The target was the Coenzyme Q-binding protein COQ10 START domain-containing protein from Aphanomyces.

Target sequence: MSFFTSFDSFKTTRIHATSAQVFNVLKRVEHWPVWDVDLKKVTLDTPASTPLNSTKGTLFMKNYGGGEHAFAIQNVDEARHFEYYTRLPGVDSEWYWTWSEHPTDGYVDMKMGVRVHGGAALLWRGALAPFLGSAFDSCLKNFKSLAEHGHVDGQDFTHLYQ

Starting minibinder: SLEAMKAHLQSMLPTYKLFYEIAEAELEHNENHGHDHDMTPEEEEELKEIIEALKMLIKILKEHLQKVMEKLDEQQ

This is the structural model for those sequences.
């Protein structure tokens, strides 16, 4: 892929939890606003019985114009990967989490990122580059605290992930 | 720094507005001329997608600039 038609941007963190604990937080898609700093609400458009890899919904952003974006979950591997696809003006995007477990040492190394492809990719890259890393770091900080301790910003959310 | 971010956003916003104006003019020119410089339907659709991306990105940049300016005011 060309520099002008695609990019991949991500951040990493170390989480002192198991792969199963990480996935347990991620699979609760309607609760993403607890840890994702840019989301106001997430609703699912498919029945509750739908397999995760076939689940579709709507993201409601509290930032970036307060937009609503249809999304489709795909390529879920409970041990190491979760992603969703969304179409944005001029680009296709895959928003993803990838993690590797180190069970002897009791931690997971986790990546959160986005791959963007299409004719407007350079425009998206230019506008988002100053902020995207900081947004990922903020989300990962909250995610880490949630997965390790059940808390975000001092609030207890363990009841949502039982 | 927040001051560096402000300067960056203040530079980017007029640039993206200019890109938007150029893209709109190119689409208007294509619609007014039917000769061998014309876009294919696929190229025209791509240009419309770029215009929509620019509209959204200009809105995003304005929001970020406003937030950065508000944070700078809080520090003073």
């Amino acid at each position: 892929m060309s520099f002008f038609t695609s990019f991949d941007s991500f951040k990493t963190t170390r989480i002192h939890a198991t792969s199963a604990q990480v996935f347990n937080v991620l699979k609760r898609v309607e609760h993403w606003p607890v840890w994702d700093v840019d989301l106001k609400k997430v609703t699912l458009d498919t029945p509750a019985s739908t397999p995760l890899n076939s689940t579709k919904g709507t993201l409601f952003m509290k930032n970036y114009g307060g937009g609503e974006h249809a999304f489709a979950i795909q390529n879920v591997d409970e041990a190491r990967h979760f992603e969703y696809y969304t179409r944005l003006p001029g680009v296709d995007s895959e928003w993803y989490w990838t993690w590797s477990e180190h069970p002897t040492d009791g931690y997971v190394d986790m990546k959160m990122g986005v791959r963007v492809h299409g004719g407007a990719a350079l425009l998206w890259r230019g506008a988002l580059a100053p902020f995207l890393g900081s947004a990922f770091d903020s989300c990962l900080k909250n995610f880490k605290s949630l997965a390790e301790h059940g808390h975000v910003d001092g609030q207890d959310f363990t009841h949502l992930y039982q | 720094s927040l001051e560096a971010m402000k300067a960056h956003l203040q530079s980017m916003l007029p640039t993206y507005k200019l890109f938007y104006e150029i893209a709109e003019a190119e689409l208007e020119h294509n619609e007014n001329h039917g000769h061998d410089h014309d876009m294919t339907p696929e190229e025209e659709e791509e240009l419309k997608e770029i215009i929509e991306a620019l509209k959204m990105l200009i809105k995003i940049l304005k929001e970020h600039l406003q937030k950065v300016m508000e944070k700078l005011d809080e520090q003073q």

All structures and binding outcomes here were computed predictions, not measurements.

The first step combined two binder mutations, Met5→Gln in helix 1 and Leu57→Gly in helix 2. Met5 had rested on the target's Pro130, and Leu57 on its Leu123, Trp124 and Ala127. The result was expected to be a much weaker binder, so the starting design remained the parent, the one to build on. Gln5 found no lasting partner, Gly57 only grazed Ala127, and other helix 1 contacts fell away. Removing nonpolar bulk probably loosened the fit, though either mutation could have contributed.

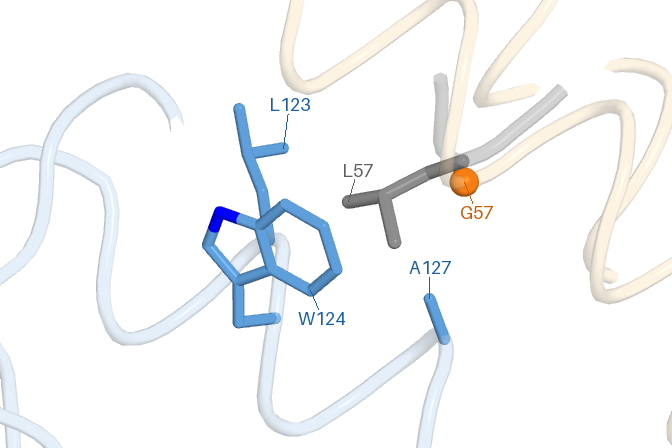
Leu57→Gly, with the old side chain in gray, the new residue in orange and the target's Leu123, Trp124 and Ala127 in blue. In every panel, a dashed line is a polar contact in that particular model; the discussion ignores those that don't recur across predictions.

Next came Glu46→Trp and His64→Tyr, both in helix 2. Glu46 had just brushed the target's Gly119, while His64 lay against its Tyr64 and Phe131. A far weaker binder was predicted. Trp46 spread over the target's Gly90, Gly119 and Ala120, and the new tyrosine stayed on Phe131 and hydrogen-bonded to the target's own Tyr64. These added contacts did not explain the loss.

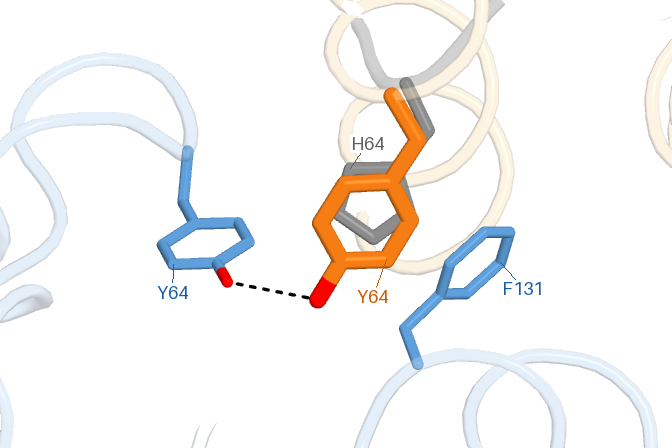
The binder's His64→Tyr beside the target's Tyr64 and Phe131.

Ile50→Asn changed a helix 2 residue that lightly touched the target's Gly119, Ala120 and Leu123. Predicted binding hardly moved, and the parent stayed. Asn50 made the same glancing contacts, although the binder's Lys59 lost its hydrogen bond to the target's Gly65 backbone. So loosely engaged a position could apparently accept a polar side chain.

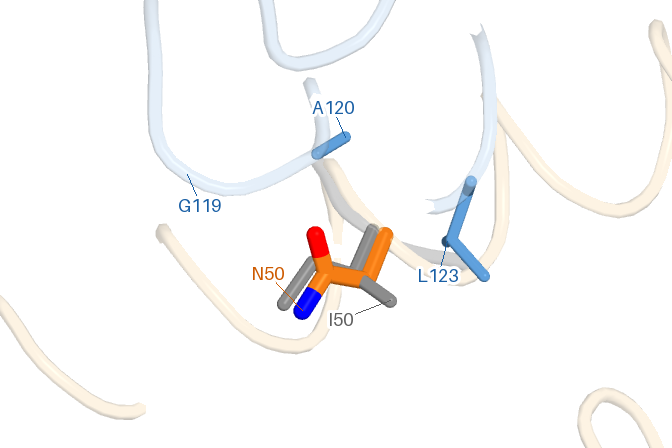
Ile50→Asn near the target's Gly119, Ala120 and Leu123.

The following step paired Met5→Gln with Leu57→Gln, replacing the methionine on the target's Pro130 and the leucine on its Leu123, Trp124 and Ala127. This design was expected to bind much more weakly than the parent. Gln57 kept the leucine's partners, but Gln5 held no stable contact, and the binder's Met56 left the target's Pro89. Burying an amide among nonpolar groups may have been costly, although the pairing left the cause open.

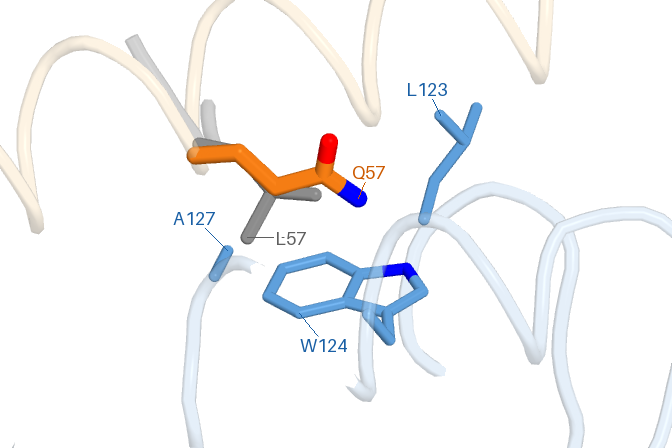
Leu57→Gln with the target's Leu123, Trp124 and Ala127.

Leu57→Glu then altered that leucine alone, on the same target patch of Leu123, Trp124 and Ala127. The prediction was for a much weaker binder. Glu57 still reached the whole patch and even hydrogen-bonded to the backbone and side chain of Trp124. Those bonds probably could not repay the cost of stripping water from a charged group.

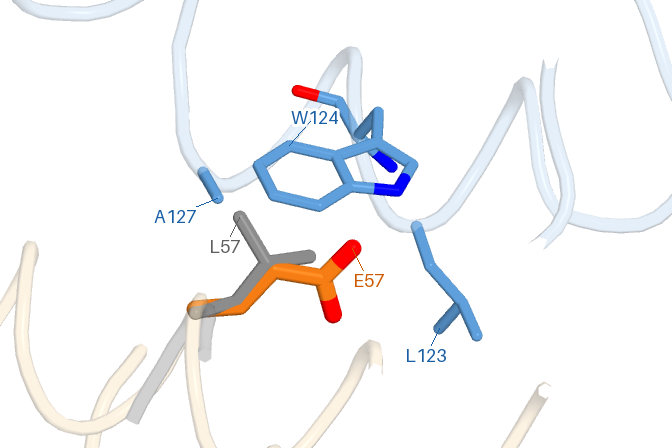
Leu57→Glu against the target's Leu123, Trp124 and Ala127.

Tyr16→Ile and His64→Val involved both binder helices. Tyr16, in helix 1, had leaned on the target's Leu123 and Ala127 and hydrogen-bonded to their backbone; His64 had met the target's Tyr64 and Phe131. The pair was expected to make a far weaker binder. The design could not be placed reliably on the target, leaving no new contacts to examine. Both replacements lacked a ring and a hydrogen-bonding group, and either change might have mattered.

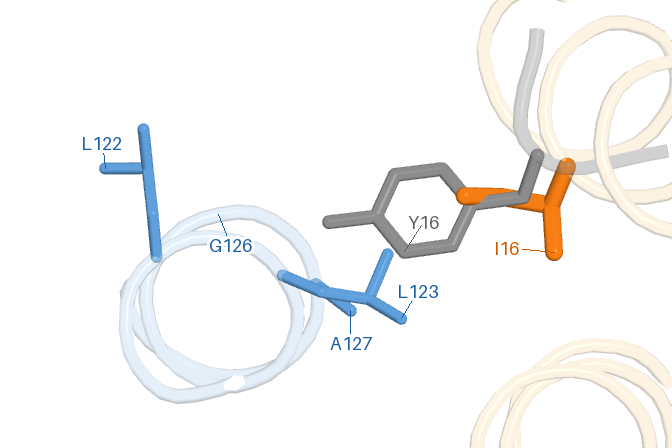
Tyr16→Ile with the target's Leu122, Leu123, Gly126 and Ala127.

With Leu57→Val, a shorter nonpolar side chain took the place facing the target's Leu123, Trp124 and Ala127. It was expected to give a weaker binder than the parent, though the drop was smaller than with glutamate. Val57 held Trp124 and Ala127 but no longer reached Leu123, which also lost touch with the binder's Phe19. Nonpolar character alone seemed insufficient without the reach to fill the site.

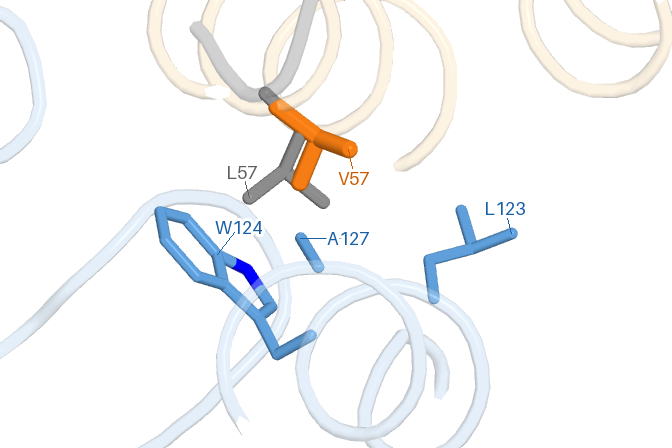
Leu57→Val facing the target's Leu123, Trp124 and Ala127.

Leu57→His put a ring where the leucine had met those same target residues. Predicted binding fell sharply, and no dependable bound arrangement emerged. A flat, polar ring was presumably a poor substitute for a branched hydrocarbon on this greasy surface.

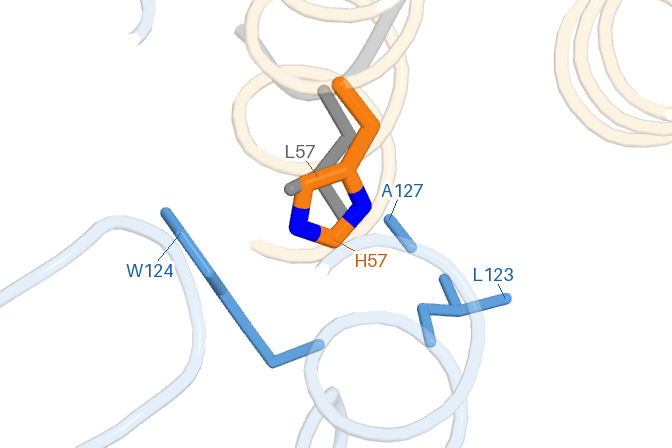
Leu57→His alongside the target's Leu123, Trp124 and Ala127.

Another step joined Met12→Lys in helix 1 to Glu46→Gln in helix 2. Met12 had lain against the target's Gly126, and Glu46 had skimmed its Gly119. This design was expected to be a stronger binder and became the parent, carrying both mutations forward. The new residues kept the old contacts, while the binder's His8 gained a hydrogen bond to the target's Ala127 backbone and a contact with its Phe131. The bond from binder Lys59 to target Gly65 disappeared. Helix 1 may have settled more snugly, or the more positive charge may have helped; neither mutation could be credited alone.

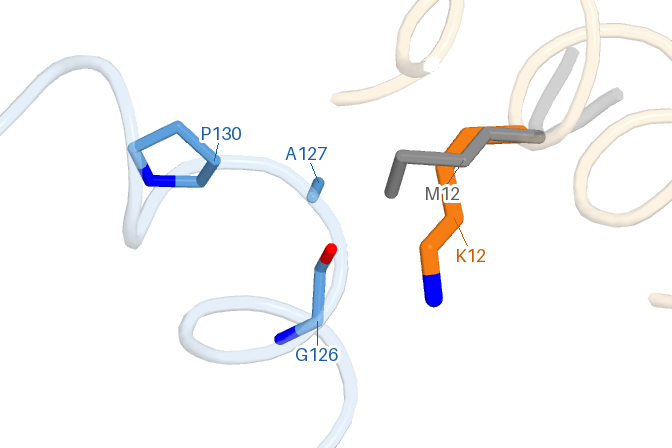
Met12→Lys near the target's Gly126, Ala127 and Pro130.

On this parent, Ala53→Trp and Ile60→Phe enlarged two helix 2 residues. Ala53 had sat on the target's Pro89, and Ile60 against its Tyr64 and Trp124. A much weaker binder was expected, and its position on the target was uncertain. One or both rings may have been too bulky to let the helix lie close.

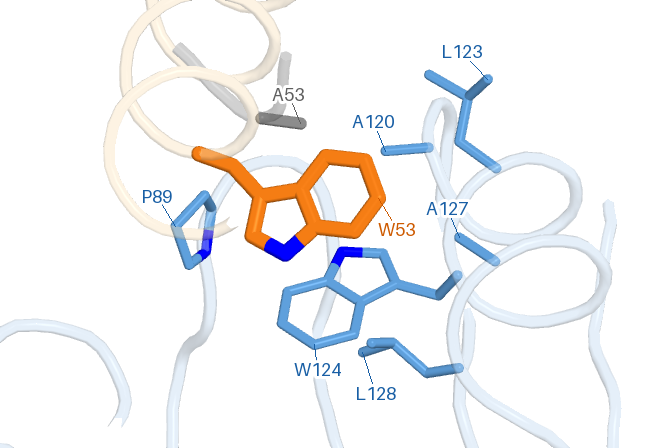
Ala53→Trp among the target's Pro89, Ala120, Leu123, Trp124, Ala127 and Leu128.

Leu9→Ile shifted the branch point of a helix 1 side chain that, in this parent, touched the target's Phe131. The mutant was predicted to bind more strongly and took over as parent. Ile9 remained on Phe131, the binder's His8 added a hydrogen bond to the target's Gly126 backbone, and binder Met5 left target Pro130. The altered shape plausibly adjusted how helix 1 was seated.

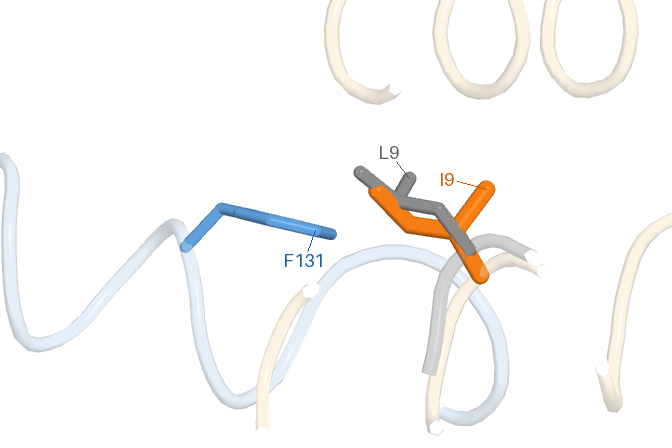
Leu9→Ile beside the target's Phe131.

Glu49→Leu and Glu63→Pro replaced two acidic residues in helix 2. Glu49 had formed a salt bridge with the target's Arg87 and touched its Gly90. Glu63 had lain against the target's Asn63 and Tyr64 and hydrogen-bonded to the backbone of its Tyr64 and Gly65. The design was expected to be a weaker binder. Leu49 only skimmed Arg87 and Gly90, and Pro63 scarcely reached Gly65. The missing polar links were a likely cause, and proline may also have strained the helix.

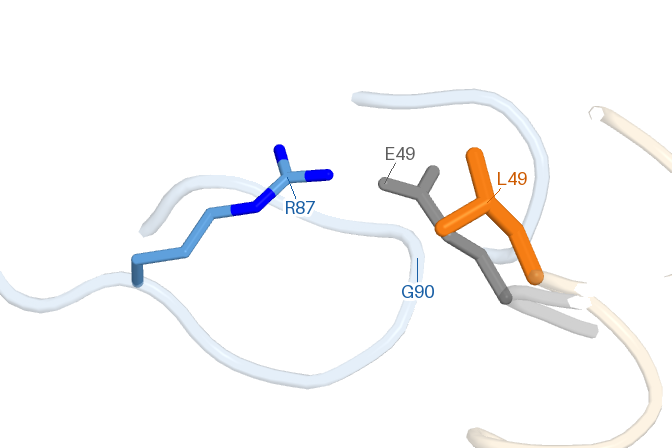
Glu49→Leu with the target's Arg87 and Gly90.

Ala53→Phe and Leu54→Asp changed helix 2 neighbours that rested on the target's Pro89 and Leu123, respectively. Together they gave what was expected to be a far weaker binder, with no trustworthy placement on the target. Crowding at position 53, a charge beside nonpolar Leu123, or both could have been responsible.

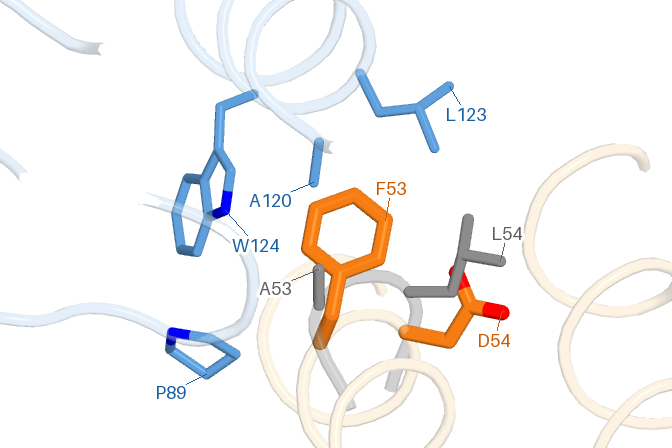
Ala53→Phe and Leu54→Asp with the target's Pro89, Ala120, Leu123 and Trp124.

Leu57→Ile came with Lys71→Glu, farther along helix 2. In this parent Leu57 contacted the target's Leu123, Trp124, Ala127 and Leu128, whereas Lys71 had no regular partner. Binding was expected to be about as strong as before, and the parent was kept. Ile57 retained only Leu123 and Trp124, and Glu71 stayed unengaged. The binder's Met5, Glu52 and Leu61 picked up the target's Pro130, Pro89 and Phe131, respectively. Isoleucine probably sufficed because it preserved leucine's size and nonpolar character.

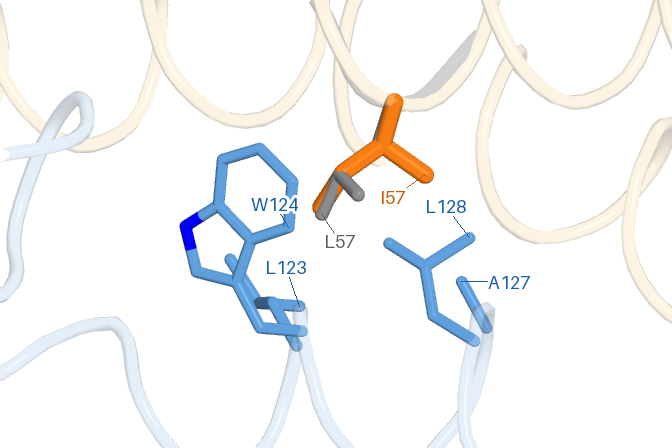
Leu57→Ile against the target's Leu123, Trp124, Ala127 and Leu128.

His64→Gln exchanged the binder ring that lay against the target's Tyr64 and Phe131 for an amide. The result was expected to be a comparable binder and was not adopted. Gln64 kept Phe131 but lost the tyrosine, suggesting that the histidine ring itself was dispensable.

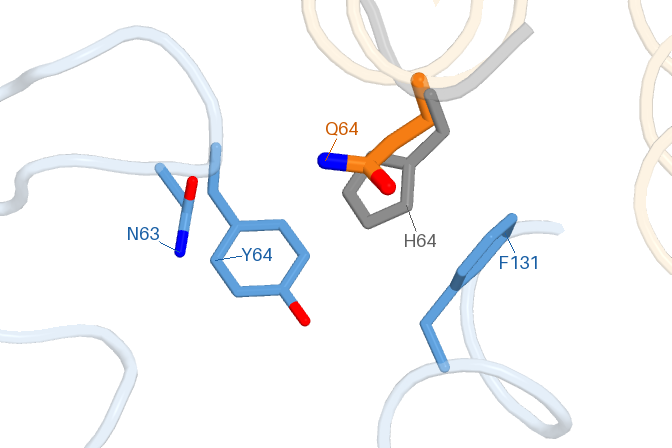
The binder's His64→Gln near the target's Asn63, Tyr64 and Phe131.

Leu54→Ile and Leu57→Ile reshaped two leucines that shared the target's Leu123, with Leu57 also reaching its Trp124, Ala127 and Leu128. Predicted strength was essentially unchanged, so the parent stood. Both isoleucines touched Leu123, and Ile57 also kept Trp124. The binder's Met5, Glu52 and Leu61 gained the same contacts as in the earlier Leu57→Ile step, perhaps offsetting those lost.

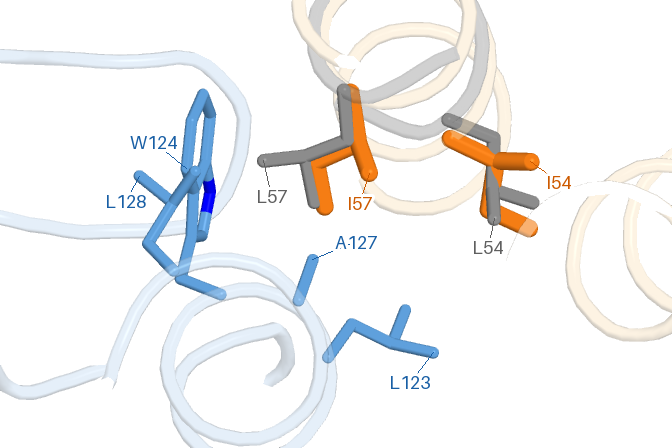
Leu54→Ile and Leu57→Ile with the target's Leu123, Trp124, Ala127 and Leu128.

The best design overall thus carried Leu9→Ile, Met12→Lys and Glu46→Gln. It was expected to be a much stronger binder than the start, and its interface was modelled with confidence.

Final sequence: SLEAMKAHIQSKLPTYKLFYEIAEAELEHNENHGHDHDMTPEEEEQLKEIIEALKMLIKILKEHLQKVMEKLDEQQ

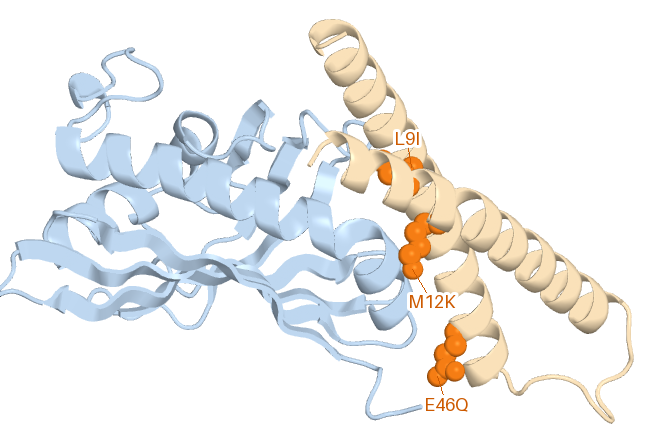
The whole final complex, with the target in pale blue, the binder in pale orange and the side chains changed from the start as orange spheres.

The predictions favored a nonpolar core laid over the target's helical stretch from Leu123 to Phe131. Binder position 57 gave the clearest lesson: it called for leucine or the equally large isoleucine, with Leu54, Met56, Ile60 and Leu61 around it. From helix 1, Tyr16 and His8 hydrogen-bonded to the target's backbone, isoleucine was preferred to leucine at position 9, and Lys12 was favored together with Gln46 in helix 2. Polar links flanked the core, from binder Glu49 to target Arg87 and from binder Glu63 and Lys67 to the target's loop at Asn63 to Gly65. Binder position 50 tolerated asparagine, and position 64 glutamine.

The predictions argued against a smaller, polar or charged residue at binder position 57. Less certainly, because the mutations came in pairs, they discouraged large rings at 53 and 60, a charge at 54, Trp46 combined with tyrosine at 64, and giving up Tyr16, Glu49 or Glu63. They favored side chains matched to each site in size and polarity over those that merely added contacts.